The target was a bacterial DUF6036 domain-containing protein.

Target sequence: MNRYELEHIIRASGTVAEVKELIVIGSQSILGQYPDISEQIVETNKSVKITPINPGVLYMSREADIIVPGNPEKSDLIDAILGELSQFHDTFGYYAQGVDFTTATLPTNWQRRLISICNKNTNGITGLCLEVHDMLVSKLVANREKDNKYVKAAINNKLVKKEILLDRIDQTDIDDVIKENIRTKVIGIFNNE

Starting minibinder sequence: MTERERLEARFEQFVADLQEDAHMSVDEALDVLEDIFGYGPPDDEEGDERRAVVRAVVRRLRR

The predicted pose of the binder on its target:
């Protein structure tokens, strides 16, 4: 998904849910901080001569995960109108998913680091995107194969800093054994960079 | 039936479905139609036609 497509989803989701502000989580939240992510990856690969670890994983997803705070009924409406297999999805090839805060485990103060998308393309509706280190922590905690591939690609493409990512892991309320496993994984990925 | 007539019928049905299933007023359903299908890619003749059909449907039904 590119930045313009996410802006369309923000516009559509806000109108459907009758809200001016919504939160973007998951893999497409990266477009808040890196609006031209596909162009940045191509330039990095040329300059550093790195072996790409599936760089398309950072922007290939066609799903944007949307939270409408405090109203789960509005998330269901987003799913029905803008979700997978909707007329929206059929027409544009991308879609929204209405989710809630239980979908992601996030570091303390993640809300203070949200990155705003609000412009003419969003019709003045604000999409608040996860900061990339916070989003990667949520993926490390989820620990699915696709999430680990995403984290590895983000580190290898220089989108995050080791010290910041480790600090965000430390600031996450999770079991100490899980926290240590995640720290070891992250250190290992950076050492093989 | 022309491609334009097919699009008009689909958008009219979309508006009707929002009114019945999502309990929207006609004005609310038309706002949704505009922000969903009256907007968005591609920037070509096919996309221009879709957006123009949405505007025509909205103008007719909002009266």

All structures and binding effects described here came from computation, not from measurement.

The first mutant combined F37Y, in the binder's second helix, with Y39L, in the following loop, and was predicted to bind far worse than the starting sequence. Phe37 had rested against target Gln87, Phe88, Thr91 and Phe92. Tyrosine added a hydrogen bond to the Phe88 backbone but lost Gln87. Binder Tyr39 had reached target Tyr4, His8, Arg11 and Asn121, whereas leucine kept only Arg11. Either replacement could have been responsible, and the start remained the parent sequence, the design on which the next mutant was built.

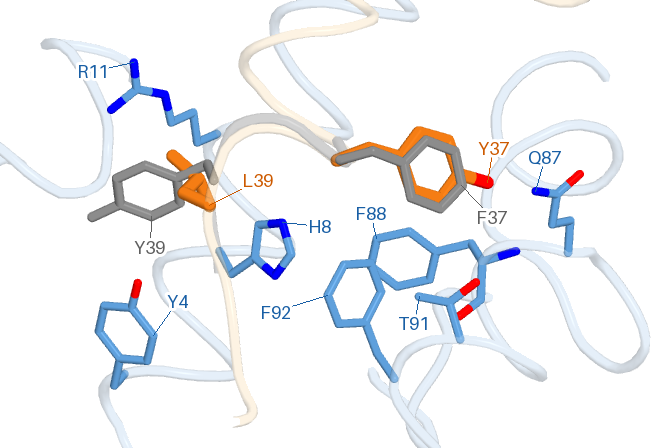
F37Y and Y39L near target Tyr4, Arg11, Phe88 and Phe92, with old side chains in gray, new ones in orange and target residues in blue. In every panel, a dashed line is a polar contact in that particular model; the text goes by what most predictions agree on, which may be fewer bonds.

F14S, in the first helix, with Y39N versus the parent sequence gave a large predicted advantage to the parent. Serine traded Phe14's nonpolar contact with target Ile81 for a hydrogen bond to target Gln87. Asn39 only grazed target Arg11, and binder Pro41 lost target Phe92 and Tyr94. An exposed hydrogen bond competes with water and may not repay lost packing, though the two replacements could not be judged separately.

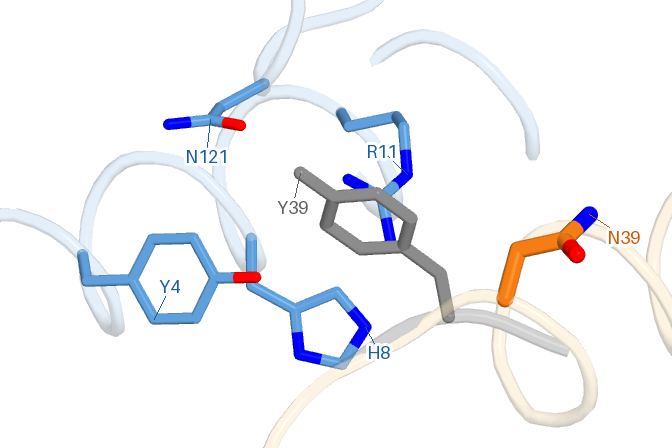
Y39N beside target Tyr4, His8, Arg11 and Asn121.

V32Y, in the second helix, was expected to weaken binding. The compact valine had fitted against target Thr15 and Val16, while tyrosine only skimmed them and nearby Glu18. The ring was probably too large for this spot: a bigger side chain does not guarantee more contact.

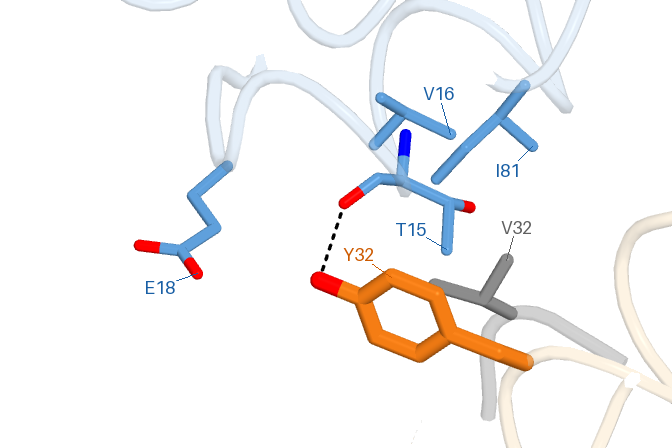
V32Y with target Thr15, Val16, Glu18 and Ile81.

The M24I mutant, changed in the loop between the first two helices, came out worse than the parent sequence in predicted binding. Methionine had brushed target Val16, Leu77 and Ile81, but isoleucine made no lasting contact. A long, flexible side chain may have reached this nonpolar patch more easily than a shorter, branched one.

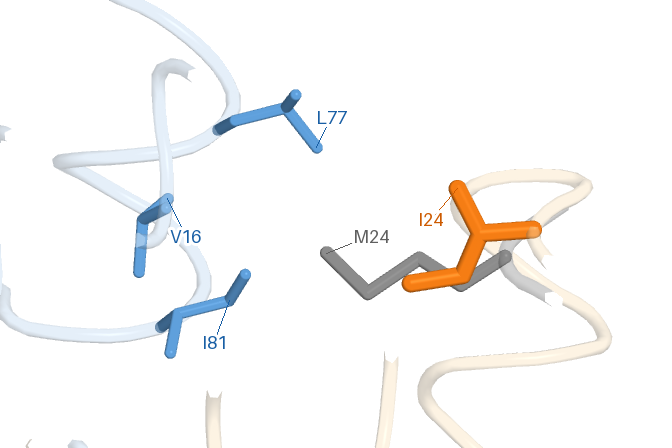
M24I near target Val16, Leu77 and Ile81.

Between D35Y, in the second helix, and the parent sequence, the predicted advantage lay with the parent. Asp35 had formed a salt bridge with target Arg11 and a hydrogen bond with target Thr15. Tyrosine lost both, although it still lay against Thr15 and made a backbone hydrogen bond with Arg11. A small acidic group seemed the better partner for that pairing of positive charge and hydroxyl.

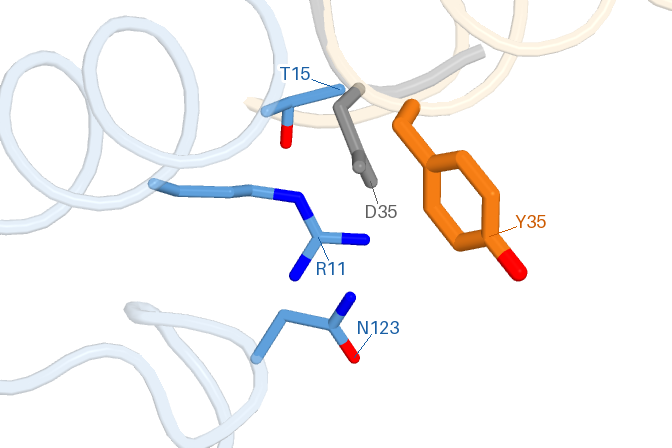
D35Y beside target Arg11, Thr15 and Asn123.

Y39Q was expected to improve binding, and it became the new parent sequence. Glutamine gave up the loop tyrosine's packing against target Tyr4, His8, Arg11 and Asn121, along with the hydrogen bond to Asn121, and retained only a light touch on Arg11. These local losses did not explain the gain. Elsewhere, binder Arg10 settled against target Asp90 and Thr91, hydrogen bonding to the latter, and binder Glu28 no longer sat near the like charge of target Glu18. Those shifts may have helped, but similar ones had accompanied V32Y, so they were at most a partial explanation.

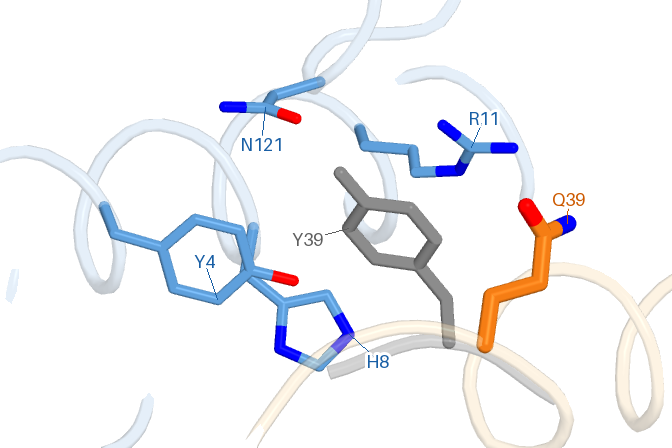
Y39Q with target Tyr4, His8, Arg11 and Asn121.

The mutant carrying R10Q, in the first helix, and F37R was predicted to be far worse than this new parent sequence. Arg10 had lain along target Gln87, Asp90 and Thr91, overlapping the patch that Phe37 covered. The mutant could not be placed reliably on the target, so its contacts were unknown. Putting a charge against target Phe88 and Phe92 while also disturbing the neighboring polar contacts was a plausible cause.

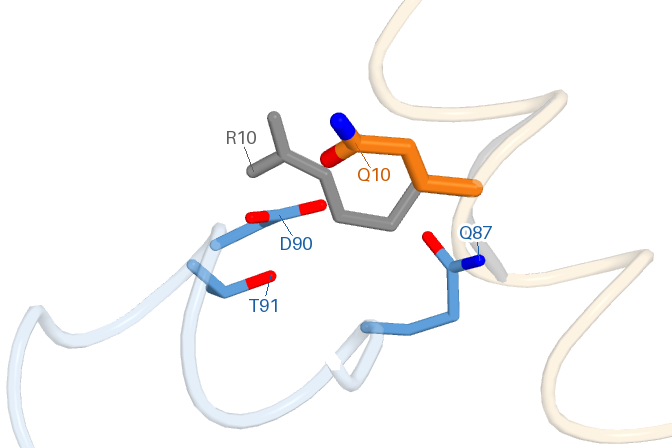
R10Q near target Gln87, Asp90 and Thr91, with the mutant superimposed on the parent's pose.

For D17G, in the first helix, the computed comparison strongly favored the parent sequence. Asp17 had made only glancing contact with target Ile81 and Gln87, and glycine made none that persisted. Binder Arg10 also lost its packing against target Gln87, Asp90 and Thr91. Because glycine tends to destabilize helices, the penalty may have reflected a looser first helix more than the small direct loss.

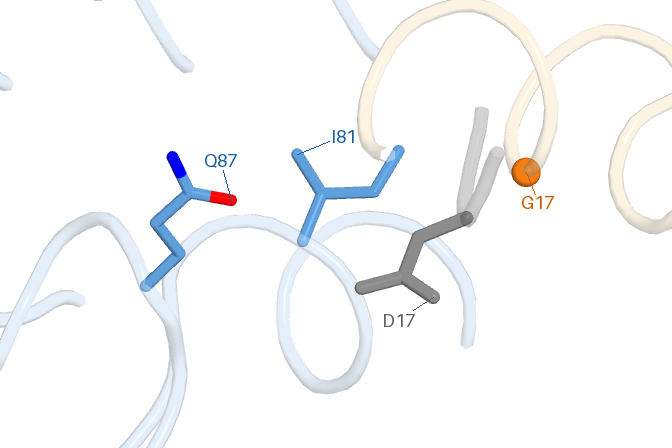
D17G beside target Ile81 and Gln87.

Q13L with D21Q, both in the first helix, was expected to leave binding about as it was. Leu13 leaned on target Gln87 as glutamine had, and Gln21, like aspartate, stayed at the fringe of target Leu77, Ala80 and Ile81. Nearly unchanged contacts matched the even result, and neither replacement was carried forward.

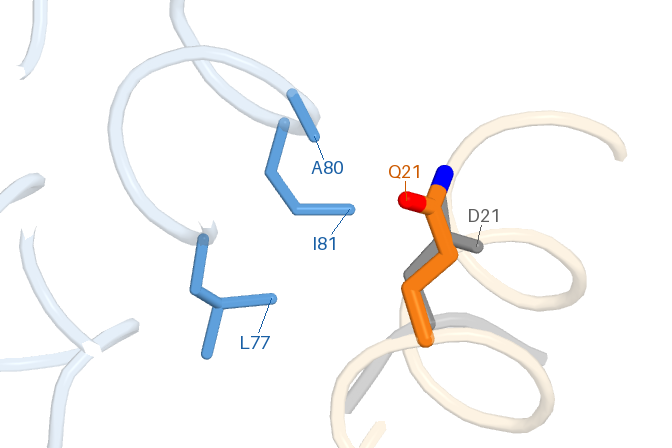
D21Q near target Leu77, Ala80 and Ile81.

The F14H mutant fell far below the parent sequence in modelled binding. In this parent, Phe14 spanned target Ile81 and Gln87, but histidine held only Gln87, and binder Leu18 came away from target Val16. Histidine is aromatic but smaller and more polar, which suggested that the position needed a sizeable hydrophobic surface as well as a ring.

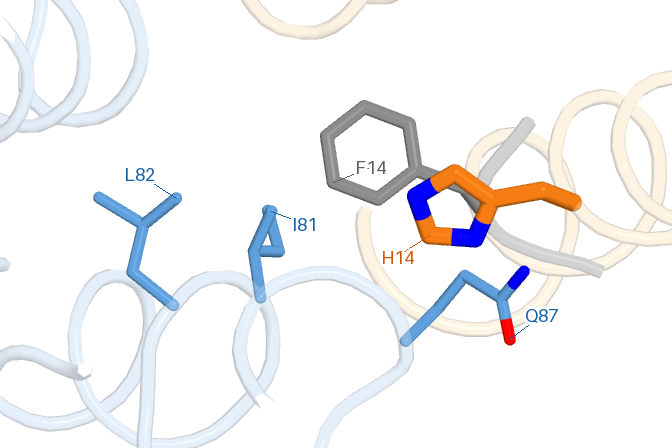
F14H with target Ile81, Leu82 and Gln87.

Q13H with F37W versus the parent sequence left the parent far ahead in predicted binding. Tryptophan covered the same target residues as Phe37, but His13 slipped off target Gln87. Binder Arg10 also lost its packing with target Gln87 and Asp90 and its hydrogen bond to Thr91. The larger ring may have displaced the first helix, although the histidine could also have been responsible.

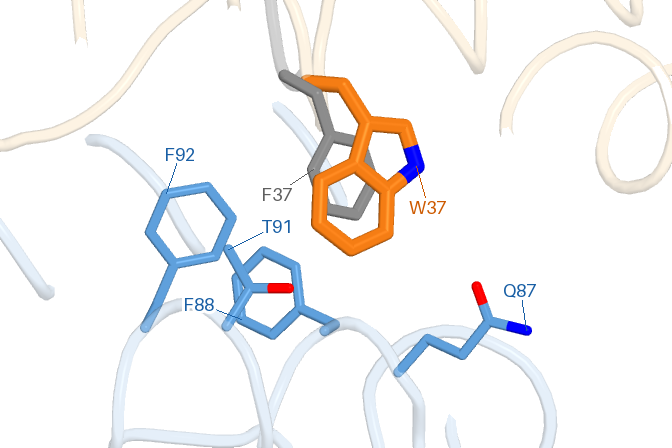
F37W among target Gln87, Phe88, Thr91 and Phe92.

F14Q was expected to weaken binding greatly. Glutamine kept target Gln87 but lost Ile81, while binder Arg10 and Gln13 both gave up packing nearby. Serine, histidine and glutamine at position 14 had now each contacted Gln87 without holding Ile81, always in far poorer mutants. That pattern pointed to the nonpolar contact as the valuable one.

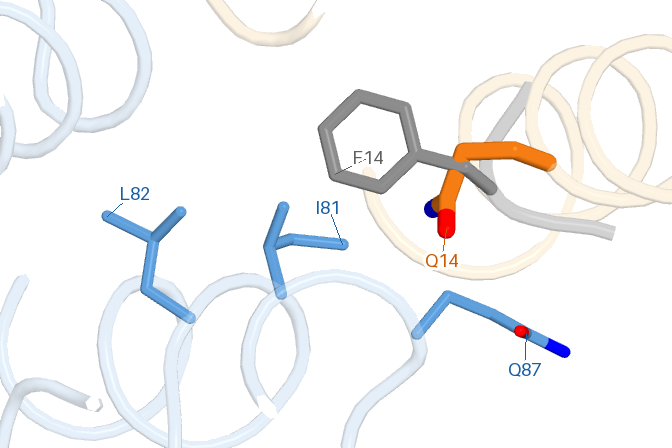
F14Q beside target Ile81, Leu82 and Gln87.

The mutant pairing R10H with M24E was computed to bind far worse than the parent sequence. His10 preserved the contact with target Gln87 and the hydrogen bond to Thr91, but no longer reached Asp90. In the loop, Glu24 exchanged methionine's faint contact with target Val16 for a place near the negatively charged target Glu18. Shorter reach and charge repulsion could both have contributed.

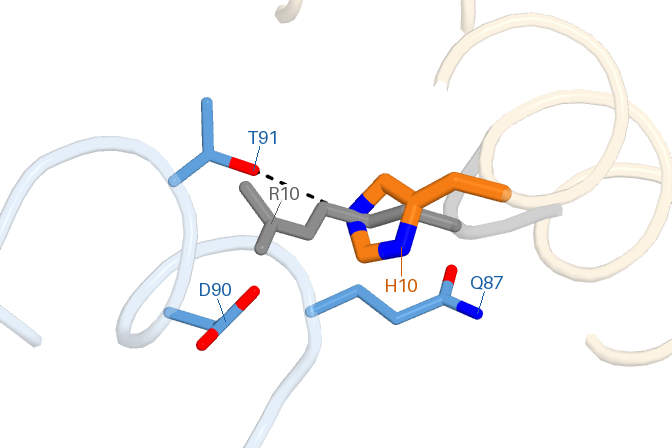
R10H near target Gln87, Asp90 and Thr91.

When R10Q with Q39L was set against the parent sequence, the predicted advantage went to the parent. Gln10 kept target Gln87 but lost Asp90 and Thr91, and Leu39 found no stable partner. The loss of arginine's length and positive charge beside an aspartate was a likely cost, though it was not isolated. The drop was milder than for R10Q with F37R, hinting that replacing Phe37 had added to that earlier penalty.

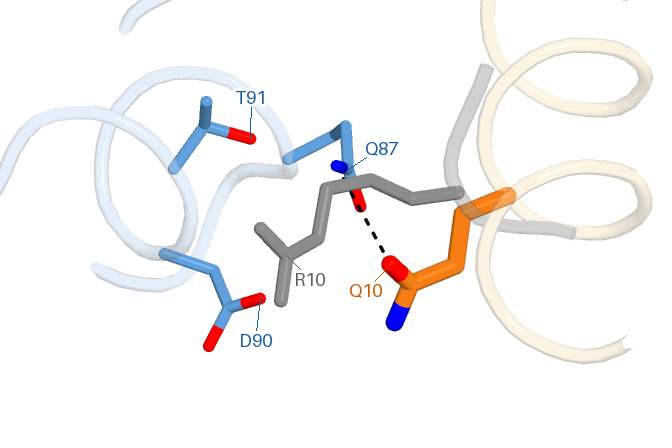
R10Q with target Gln87, Asp90 and Thr91.

A22I, late in the first helix, together with F37A was expected to weaken binding severely. Ala22 had sat against target Leu77, and Phe37 against the patch around target Phe88 and Phe92. No dependable bound arrangement emerged for the mutant. Removing the ring probably left that aromatic patch uncovered, but crowding of Leu77 by isoleucine could not be excluded.

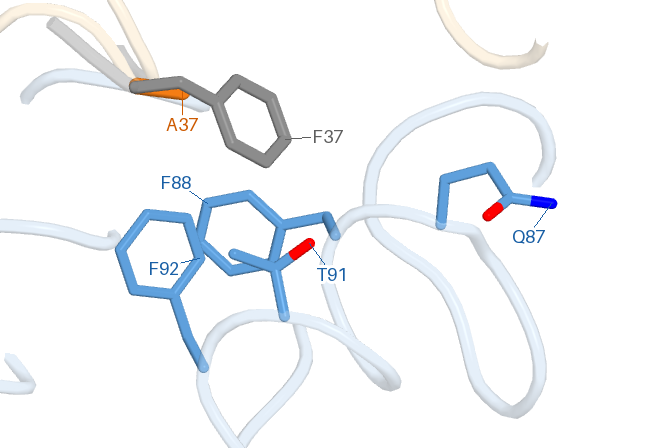
F37A with target Gln87, Phe88, Thr91 and Phe92.

The mutant combining D17E and D21K, a turn apart on the first helix, was predicted to bind better than the parent sequence. Glu17 remained in light contact with target Ile81 and Gln87. Lys21 packed against Ile81, where aspartate had only skirted that residue, Leu77 and Ala80. Lysine's long hydrocarbon stem may have suited the nonpolar surface, and opposite charges at this spacing can also stabilize a helix. Neither replacement could take sole credit, and both joined Y39Q in the parent sequence.

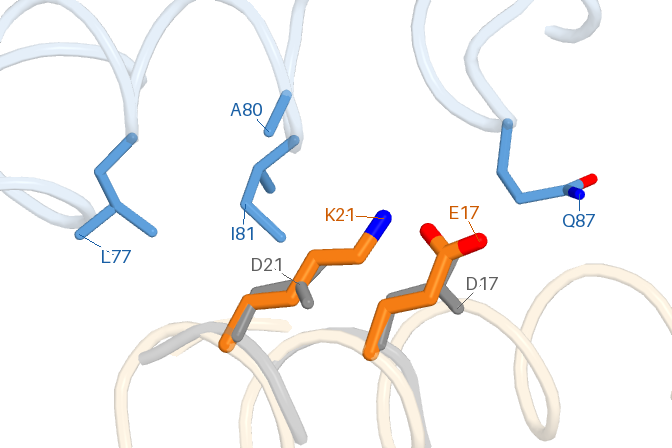
D17E and D21K beside target Leu77, Ala80, Ile81 and Gln87.

Q39F versus the updated parent sequence was roughly a tie in predicted binding. Where glutamine had just grazed target Arg11, phenylalanine lay against target Tyr4, His8, Arg11 and Asn121, much as the original tyrosine had. Binder Asp35 also gained a backbone hydrogen bond with Arg11 and a hydrogen bond to target Asn123. The added contacts brought no clear benefit, for reasons the structure did not reveal, and Gln39 stayed.

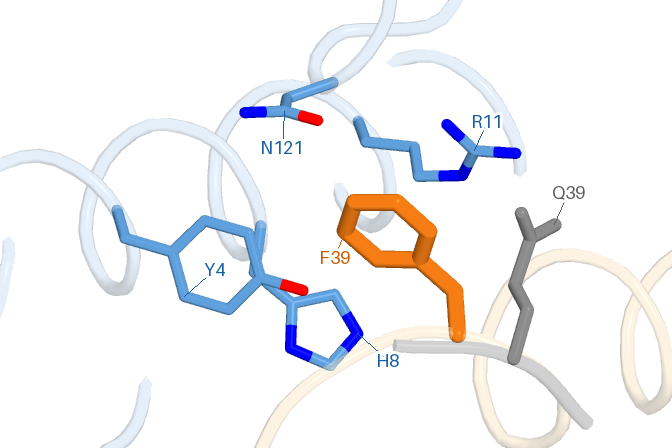
Q39F near target Tyr4, His8, Arg11 and Asn121.

The best design overall carried D17E, D21K and Y39Q. It was predicted to bind far better than the start, with a confidently modelled interface.

Final sequence: MTERERLEARFEQFVAELQEKAHMSVDEALDVLEDIFGQGPPDDEEGDERRAVVRAVVRRLRR

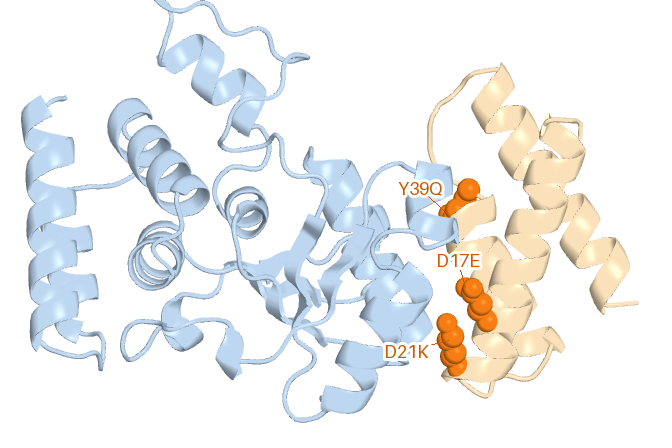
The final complex, with the target in pale blue, the binder in pale orange and the side chains from D17E, D21K and Y39Q as orange spheres.

Taken together, the predictions favored a binder that covered the target's nonpolar patches with well-fitted hydrophobic side chains. Binder Phe14 against target Ile81 had the clearest support, since two single polar replacements were each very costly. Binder Phe37 against target Phe88 and Phe92 also appeared central: every mutant that changed it fared far worse, though each carried a second replacement. Compact Val32 suited target Thr15, and flexible Met24 was preferred to isoleucine. Binder Leu18, Ala22, Ile36, Pro41 and Arg50 added packing but were never varied alone.

Around those patches, the predictions favored complementary charges, with binder Arg10 beside target Asp90 and Thr91, and binder Asp35 beside target Arg11 and Thr15. They also favored the long side chains of binder Glu17 and Lys21 together near target Ile81. At binder position 39, glutamine did better than tyrosine and about as well as phenylalanine, so extensive contact there seemed unnecessary. The changes to avoid were polar side chains at binder position 14, bulky tyrosines at 32 or 35, glycine at 17 and, less certainly, any departure from Phe37 or an added negative charge near target Glu18.